The site on thymocyte nuclear protein 1 posed a problem of charge. It was rich in lysine and arginine, with a few aromatic and amide side chains among them, spread over short helical stretches and loops. A binder had to complement those charges while paying to strip water from any polar group it buried. All structures here were modelled, and all binding outcomes were predictions drawn from them.

Target sequence: MNRKRPRSPAGVQYWLMKSEPNKFSIDDLKKCTRSPWDGVRNYAARNNMKLMKVGDCVLFYHSNAKPSGVVGLASVVKTAYPDHTALDPKSEYYDARASKKNPWEMVDVQFEEKFASIVSLEELKKEKKLQAMQLFSQSRLSVQPVEKSEYDHVVSLGRKK

Starting binder, a minibinder of 84 residues: DEEEEEIYEFLRRHFDDVEYEDFIEMAEYKLEEDLFDEEDFEDVIDFVRSYANERDARRFRRVFRKLKNPRSLRRLVRFLKRLQ

The two are predicted to dock like this:
């Protein structure tokens, strides 16, 4: 399903954001409380970040993990601004093409909640209410919108852990 | 050419004016330094899939892949910019 969003939505928006736990985990976010969400290098994901507003709700997803899945919740606390890691040759997120005009952006997120255990990708796949999520159709998309009903359902699954 | 026209018609059907301009900006960035590789190709497809259904995105993928080198892709971008 196509999930195009208005550029200025009226209410709180809901997102799923993927992070590899060996690089930045929910525990790392909990420890620092607030963190930039840097290193996004996919244009679709970058465009989704540009739509975020302070107070938007985030499903924190651990990717490339055993298991992968939603591990907790975060919130957006700073809207999109230039991602300086694109310009740093020492960064793993360096992009030589960004030196002329850096198109990459980041937001800041704040830790909200860690579930007692992960809501795994396999568990999420079993949920008929979640079948339309871009999580299942666009595996490369690390920042994606979710519907409020999808967000609420995943939260309910996580709080039952 | 035929591929360029088909891509233009696809973009006008699925993208509004702002999204069309975003596509061009992305394509110009991706073509910088003649570095367009398979990951760049897939990133363009990811972008298209945000606005078009799975079937139409697969059709776009087939047509877009026929533009096999940076010169063909630069011609496409110039063509799309003229039609803004």
């Amino acid at each position: 399903m196509n999930r195009k969003r208005p550029r200025s939505p009226a209410g709180v928006q809901y997102w799923l954001m993927k992070s590899e736990p060996n690089k930045f985990s929910i525990d790392d976010l909990k420890k620092c409380t607030r963190s930039p969400w840097d290193g996004v290098r996919n244009y679709a994901a970058r465009n989704n970040m540009k739509l975020m507003k302070v107070g938007d709700c985030v499903l924190f997803y651990h990717s490339n993990a055993k298991p992968s899945g939603v591990v907790g919740l975060a919130s957006v606390v700073k809207t999109a601004y230039p991602d300086h890691t694109a310009l740093d040759p020492k960064s793993e997120y360096y992009d030589a093409r960004a030196s002329k005009k850096n198109p990459w952006e980041m937001v800041d997120v704040q830790f909200e909640e860690k579930f007692a255990s992960i809501v795994s990708l396999e568990e999420l796949k079993k949920e008929k209410k979640l079948q339309a999520m871009q999580l299942f159709s666009q595996s490369r998309l690390s920042v994606q919108p979710v519907e409020k009903s999808e967000y609420d359902h995943v939260v309910s699954l996580g709080r039952k852990k | 050419d035929e591929e360029e026209e088909e891509i233009y018609e696809f973009l006008r059907r699925h993208f509004d004016d702002v999204e069309y301009e975003d596509f061009i900006e992305m394509a110009e960035y991706k073509l910088e330094e003649d570095l367009f590789d398979e990951e760049d190709f897939e990133d363009v497809i990811d972008f298209v899939r945000s606005y078009a259904n799975e079937r139409d995105a697969r059709r776009f993928r087939r047509v877009f892949r026929k533009l096999k080198n940076p010169r063909s892709l630069r011609r496409l971008v110039r063509f799309l910019k003229r039609l803004q």

The first design carried D22S/Y29H, both in the binder's second helix. D22 had only grazed target N47, while Y29 lay against target Y43, R97, A98, P103 and W104 and hydrogen-bonded to D95, W104 and the A98 backbone. With the pair in place, the target was predicted to be engaged better, and this became the working design. S22 hydrogen-bonded to N47, and the smaller H29 kept the bond to D95 and contact with R97, A98 and P103. Binder E25 also gained a salt bridge to target R46. Either substitution could have supplied the benefit.

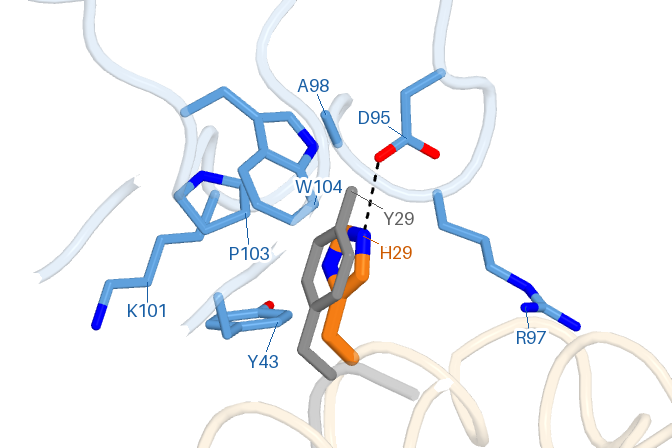
Y29H is shown with the old side chain gray, the new one orange and target residues blue, including Y43, D95, R97 and W104. Here and below, any dashes link polar atoms that lie close in one sampled model; the text goes by what most predictions agree on, which may be fewer bonds.

K30S replaced a second-helix lysine whose backbone hydrogen-bonded to target R97, despite their like charges. Of the two, the working design was the better predicted binder. S30 scarcely reached R97, and binder D43 lost a salt bridge to target R140. Any relief from repulsion was apparently outweighed by the lost contacts.

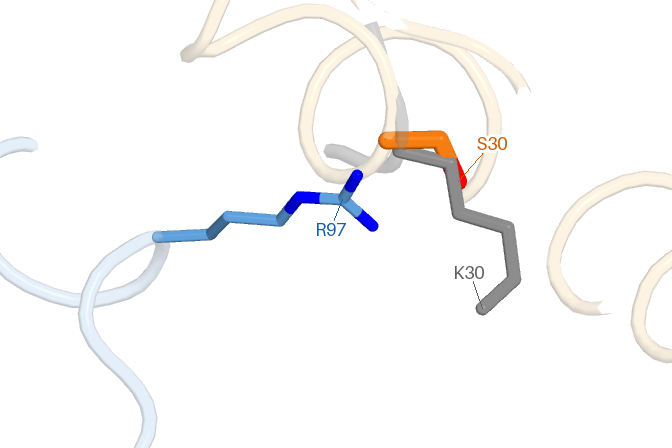
K30S is shown beside target R97.

Y51V changed a third-helix tyrosine that rested against target K4 and A44. This variant was expected to bind worse. Valine only brushed target N2 and K4, and was probably too short to cover the surface that the ring had reached.

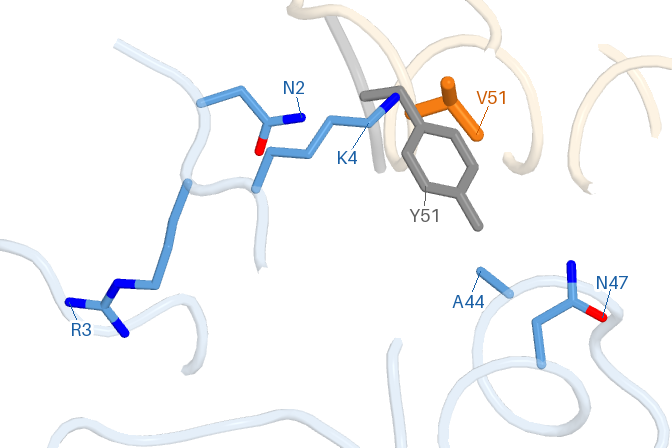
Y51V is shown with target N2, K4, A44 and N47.

R12V altered a first-helix residue with no lasting target contact. Predicted binding went up, and the substitution entered the working design. Valine made no contact either, although binder Y51 traded target K4 for a hydrogen bond to N47. Removing a positive charge might suit a basic target, but the contacts gave no direct explanation.

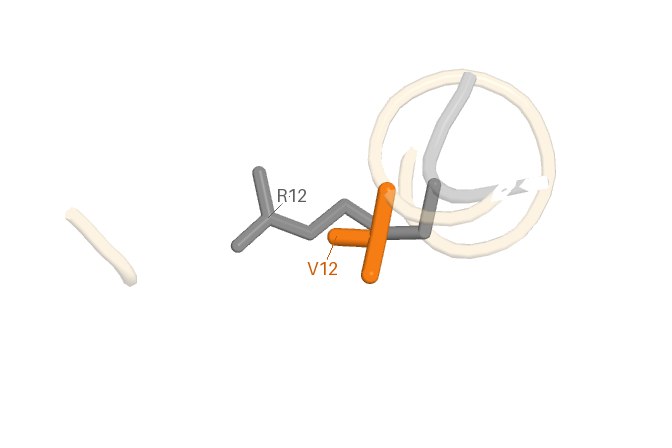
R12V is shown, with no target residue near enough to draw.

D16A/M26L/F47K changed a loop aspartate that formed salt bridges with target K4 and R7, a methionine lying on target Y43, and a phenylalanine covering Y43 and A44. With these in place, modelled engagement was far worse. The binder could not be placed reliably. Putting lysine on a nonpolar patch was a plausible cause, though it was not tested alone.

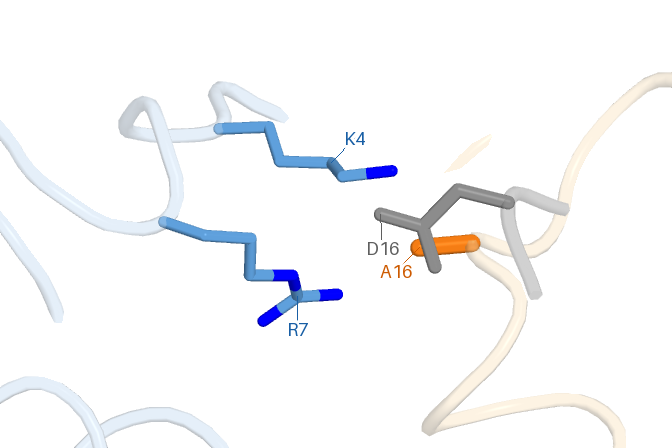
D16A is shown near target K4 and R7, with the variant laid onto the earlier design's pose.

E19D/E25Y/Y51W came next. Binder E19 paired with target K4 and R7, E25 lay on Y43 and paired with R46, and Y51 contacted N2, A44 and N47. The working design was by far the better predicted binder, and the variant had no dependable placement. Shortening one acid, removing another and enlarging a ring could each have disturbed the fit.

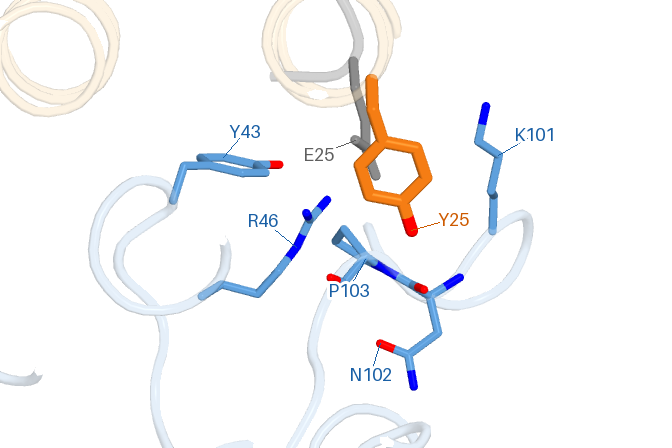
E25Y is shown with target Y43, R46, K101 and P103.

R13E reversed a first-helix charge that had no steady contact with the target. The variant was predicted to bind about the same and was not kept. E13 also stayed clear of the target, while binder D16 lost K4 and H29 gained Y43 and W104. A more negative binder was apparently not enough in itself.

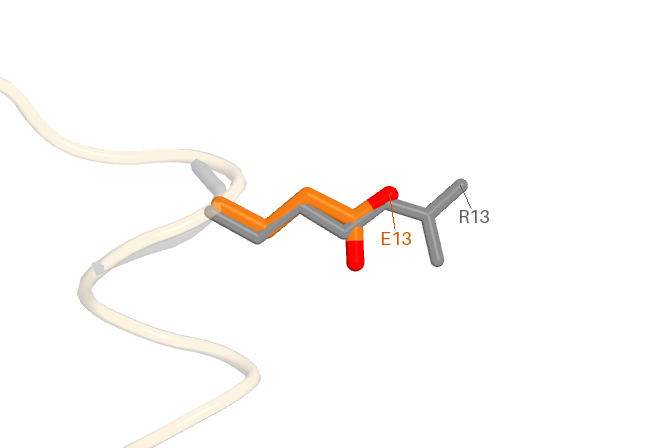
R13E is shown, with no target residue within drawing range.

M26E put an acid in place of the second-helix methionine resting on target Y43. Predicted binding fell sharply, and no convincing complex emerged. This single substitution suggested that the tyrosine needed a nonpolar neighbor, since a carboxylate pressed against its ring would lose water without gaining a counter-charge.

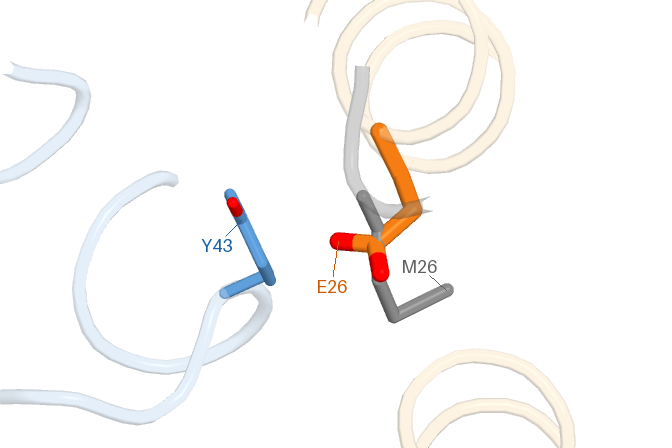
M26E is shown beside target Y43.

V18I/E33Q altered a second-helix valine touching target R7 and a loop glutamate that formed a salt bridge with target R97. With both in place, the target was predicted to be engaged far worse. I18 lost steady contact, Q33 only skimmed A96 and R97, and binder D16 let go of K4 and R7. Charge pairing had weakened in separate regions, so either substitution could have been responsible.

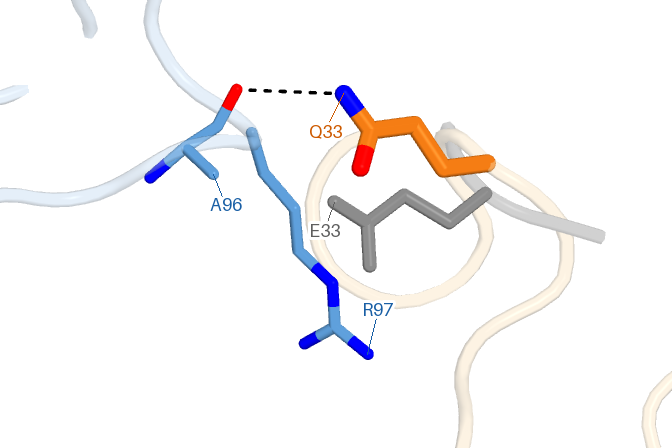
E33Q is shown with target A96 and R97.

E19D/A52R shortened the glutamate paired with target K4 and R7 and replaced a loop alanine that just reached target N2. Of the two binders, the working design was predicted to be much stronger. The variant found no reliable orientation. Aspartate may have fallen short of its partners, or arginine may have been repelled by the target's basic N-terminal segment.

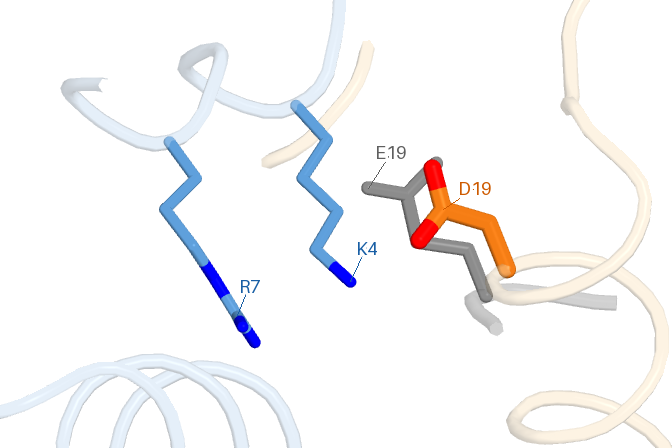
E19D is shown with target K4 and R7.

L35W enlarged a loop leucine at the fringe of target R97. The variant was expected to bind about the same and was set aside. W35 lay against R97 and hydrogen-bonded to it through the backbone, but binder H29 lost its contacts with A98 and the R97 backbone while gaining Y43 and W104. The bulk seemed to redistribute contacts without net benefit.

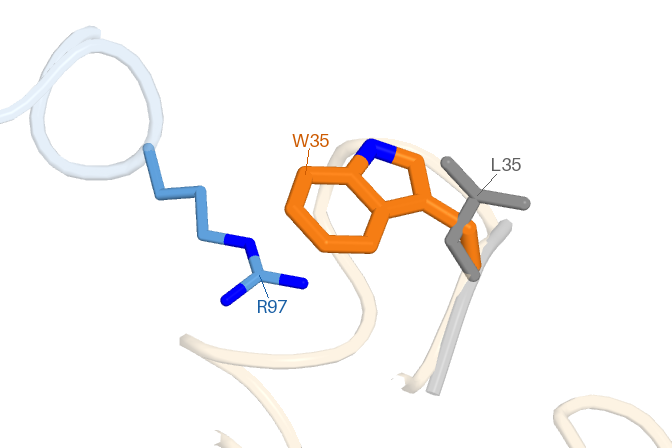
L35W is shown beside target R97.

E32N/F47M/A52M changed a second-helix glutamate lying along target R97 and K100, the phenylalanine over Y43 and A44, and the alanine near N2. Computed binding dropped steeply. N32 hydrogen-bonded to the R97 backbone but lost K100, M47 kept only Y43, and M52 held no contact. Binder D16 also lost K4. The missing acid and the missing ring were both reasonable suspects.

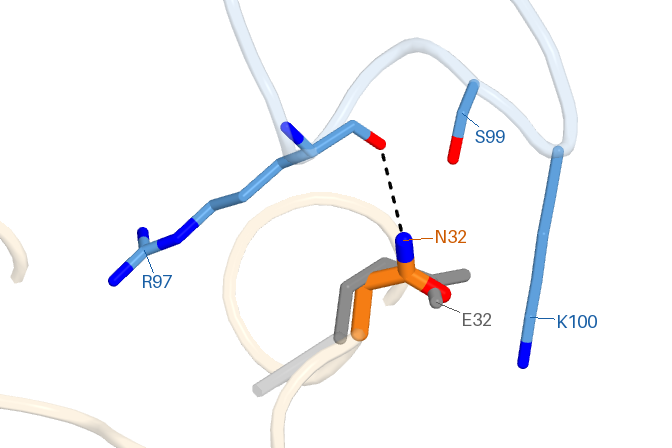
E32N is shown with target R97, S99 and K100.

E33D shortened the loop glutamate paired with target R97. With it in place, the target was predicted to be engaged better, and the working design took it up. D33 kept the salt bridge, binder L35 gained a backbone hydrogen bond to R97, and H29 exchanged A98 and the R97 backbone for W104. The shorter acid may have drawn the loop closer while preserving its charge.

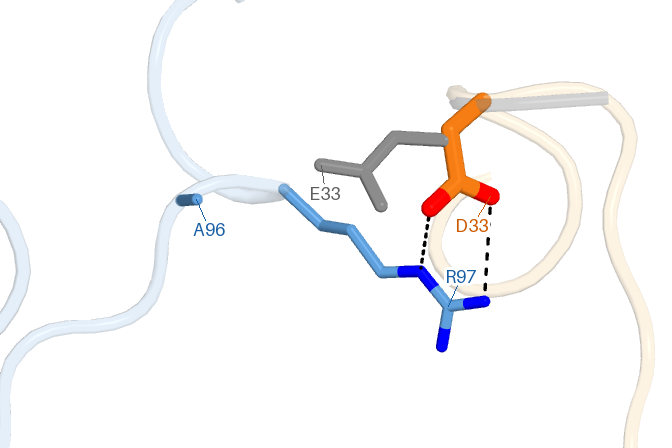
E33D is shown with target A96 and R97.

E19Q/E25D neutralized the partner of target K4 and R7 and shortened the glutamate that contacted target Y43 and R46. The working design was the better predicted binder by a wide margin. The variant sat differently: Q19 made no lasting contact, D25 paired with target K101 instead, and binder D16 and V18 lost R7. Both the charge at 19 and the reach at 25 may have helped hold the pose.

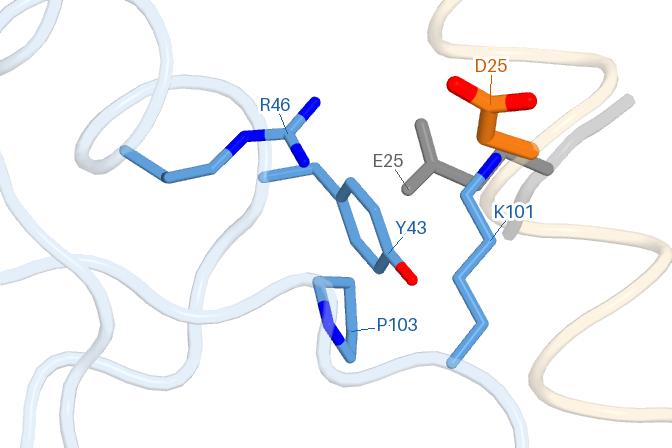
E25D is shown with target Y43, R46, K101 and P103.

E25D/D43S combined the same shortening, at the contact with target Y43 and R46, with removal of a third-helix acid paired with target R140. This variant was predicted to bind far worse. The pose moved, D25 touched Y43 without bridging to R46, and S43 had no steady partner. Both E25D designs had lost R46, which pointed to side-chain length without isolating it.

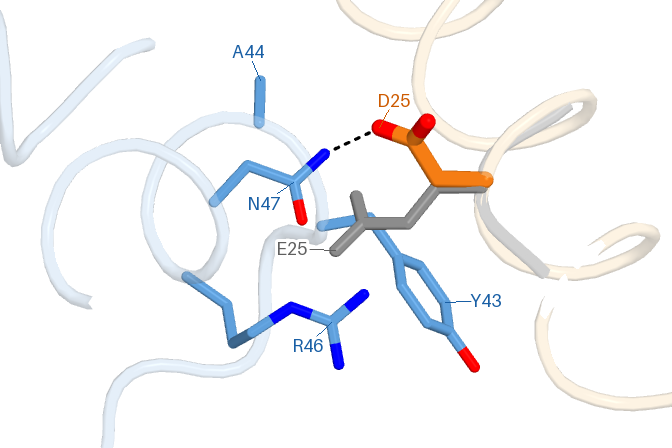
E25D is shown with target Y43, A44, R46 and N47, with the old binder laid onto the new pose.

D16T removed the loop charge paired with target K4 and R7. Predicted binding stayed about level, and the working design kept aspartate. T16 rested against target K4 and P6, while binder V18 lost R7. These salt bridges appeared replaceable, perhaps because they were exposed to water and E19 remained nearby.

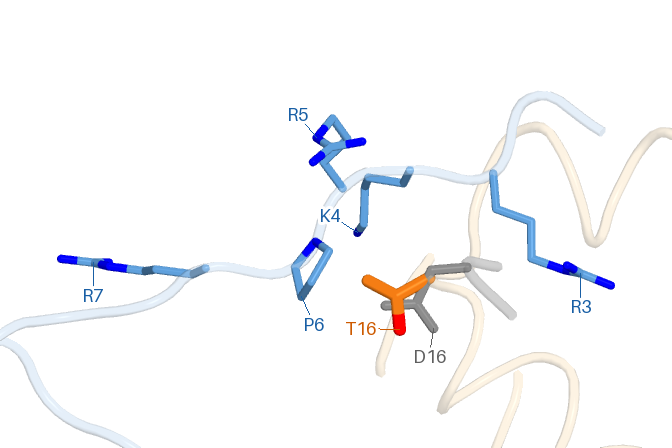
D16T is shown along target residues R3 to R7.

A52V enlarged the loop alanine, which now grazed target M1. With it in place, modelled engagement was about as good as before, and it was not retained. V52 made no steady contact, suggesting that this edge position offered little to a larger nonpolar group.

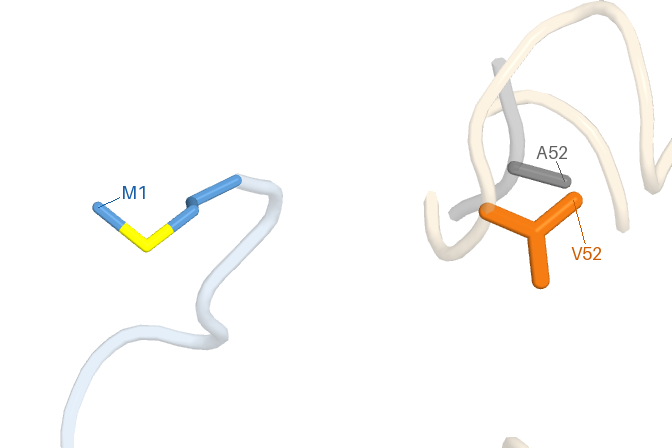
A52V is shown near target M1.

E42Q/R49A/S50A changed the binder's third helix. E42 had no steady contact, R49 hydrogen-bonded through its backbone to target Q138, and S50 lightly touched target M1, A44, Q134, Q138 and L141. Of the two, the variant was the better predicted binder, and it became the working design. Q42 lay against target R140, A49 kept the backbone bond, and A50 remained a light contact. Alanine's helix preference and the removal of an arginine near a basic surface may have helped, but the contributions were not separated.

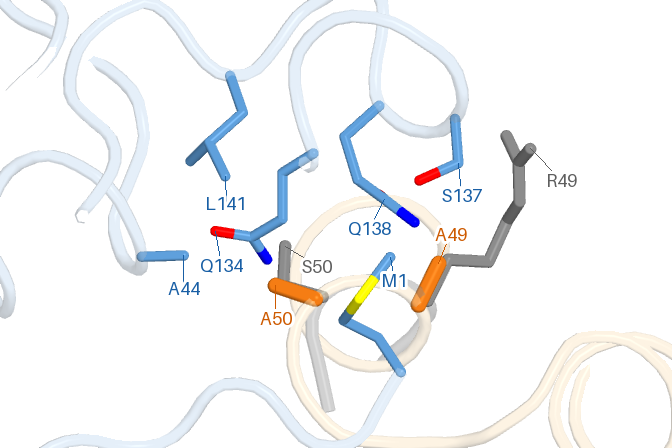
S50A and R49A are shown with target M1, A44, Q134, S137, Q138 and L141.

That design was the best overall, carrying R12V/D22S/Y29H/E33D/E42Q/R49A/S50A. It was predicted to bind far better than the start, with a confidently modelled interface.

Final binder: DEEEEEIYEFLVRHFDDVEYESFIEMAEHKLEDDLFDEEDFQDVIDFVAAYANERDARRFRRVFRKLKNPRSLRRLVRFLKRLQ

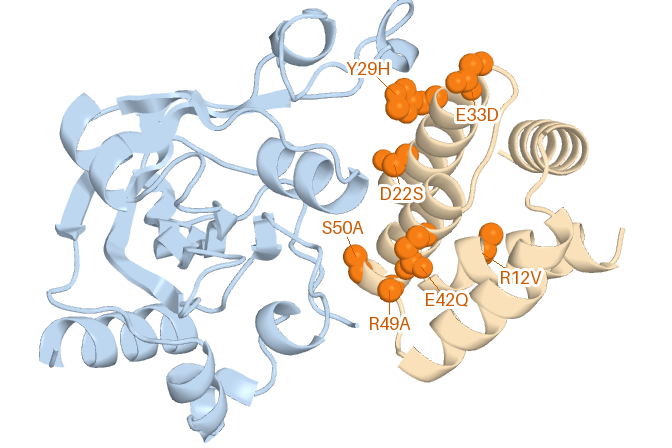
The final complex is shown with the target pale blue, the binder pale orange and the side chains that differ from the start as orange spheres.

The predictions favored a nonpolar center surrounded by well-placed acids. Binder M26 and F47 covered target Y43, with F47 and the Y51 ring covering A44. The clearest single-substitution lessons were to keep charge out of position 26, keep a large side chain at 51, and prefer lysine to serine at 30. Small polar S22 and aromatic H29, favored as a pair, supplied hydrogen bonds to target N47 and to Y43 and D95.

Around that center, the favored binder offered D33 and D40 to target R97, E32 to K100, E25 to R46, E19 to K4 and R7, and D46 to R140. Length appeared to matter as well as charge. Aspartate was preferred at 33, whereas every design that shortened or replaced E19 or E25 was predicted to bind far worse, although always alongside other substitutions. Position 16 tolerated threonine, and the Q138 contact needed only the backbone of a small residue at 49. The predictions gave no reward for tryptophan at 35, valine at 52 or a remote acid at 13, so they favored preserving the nonpolar cover over Y43 and fitting each acid to the reach of its partner.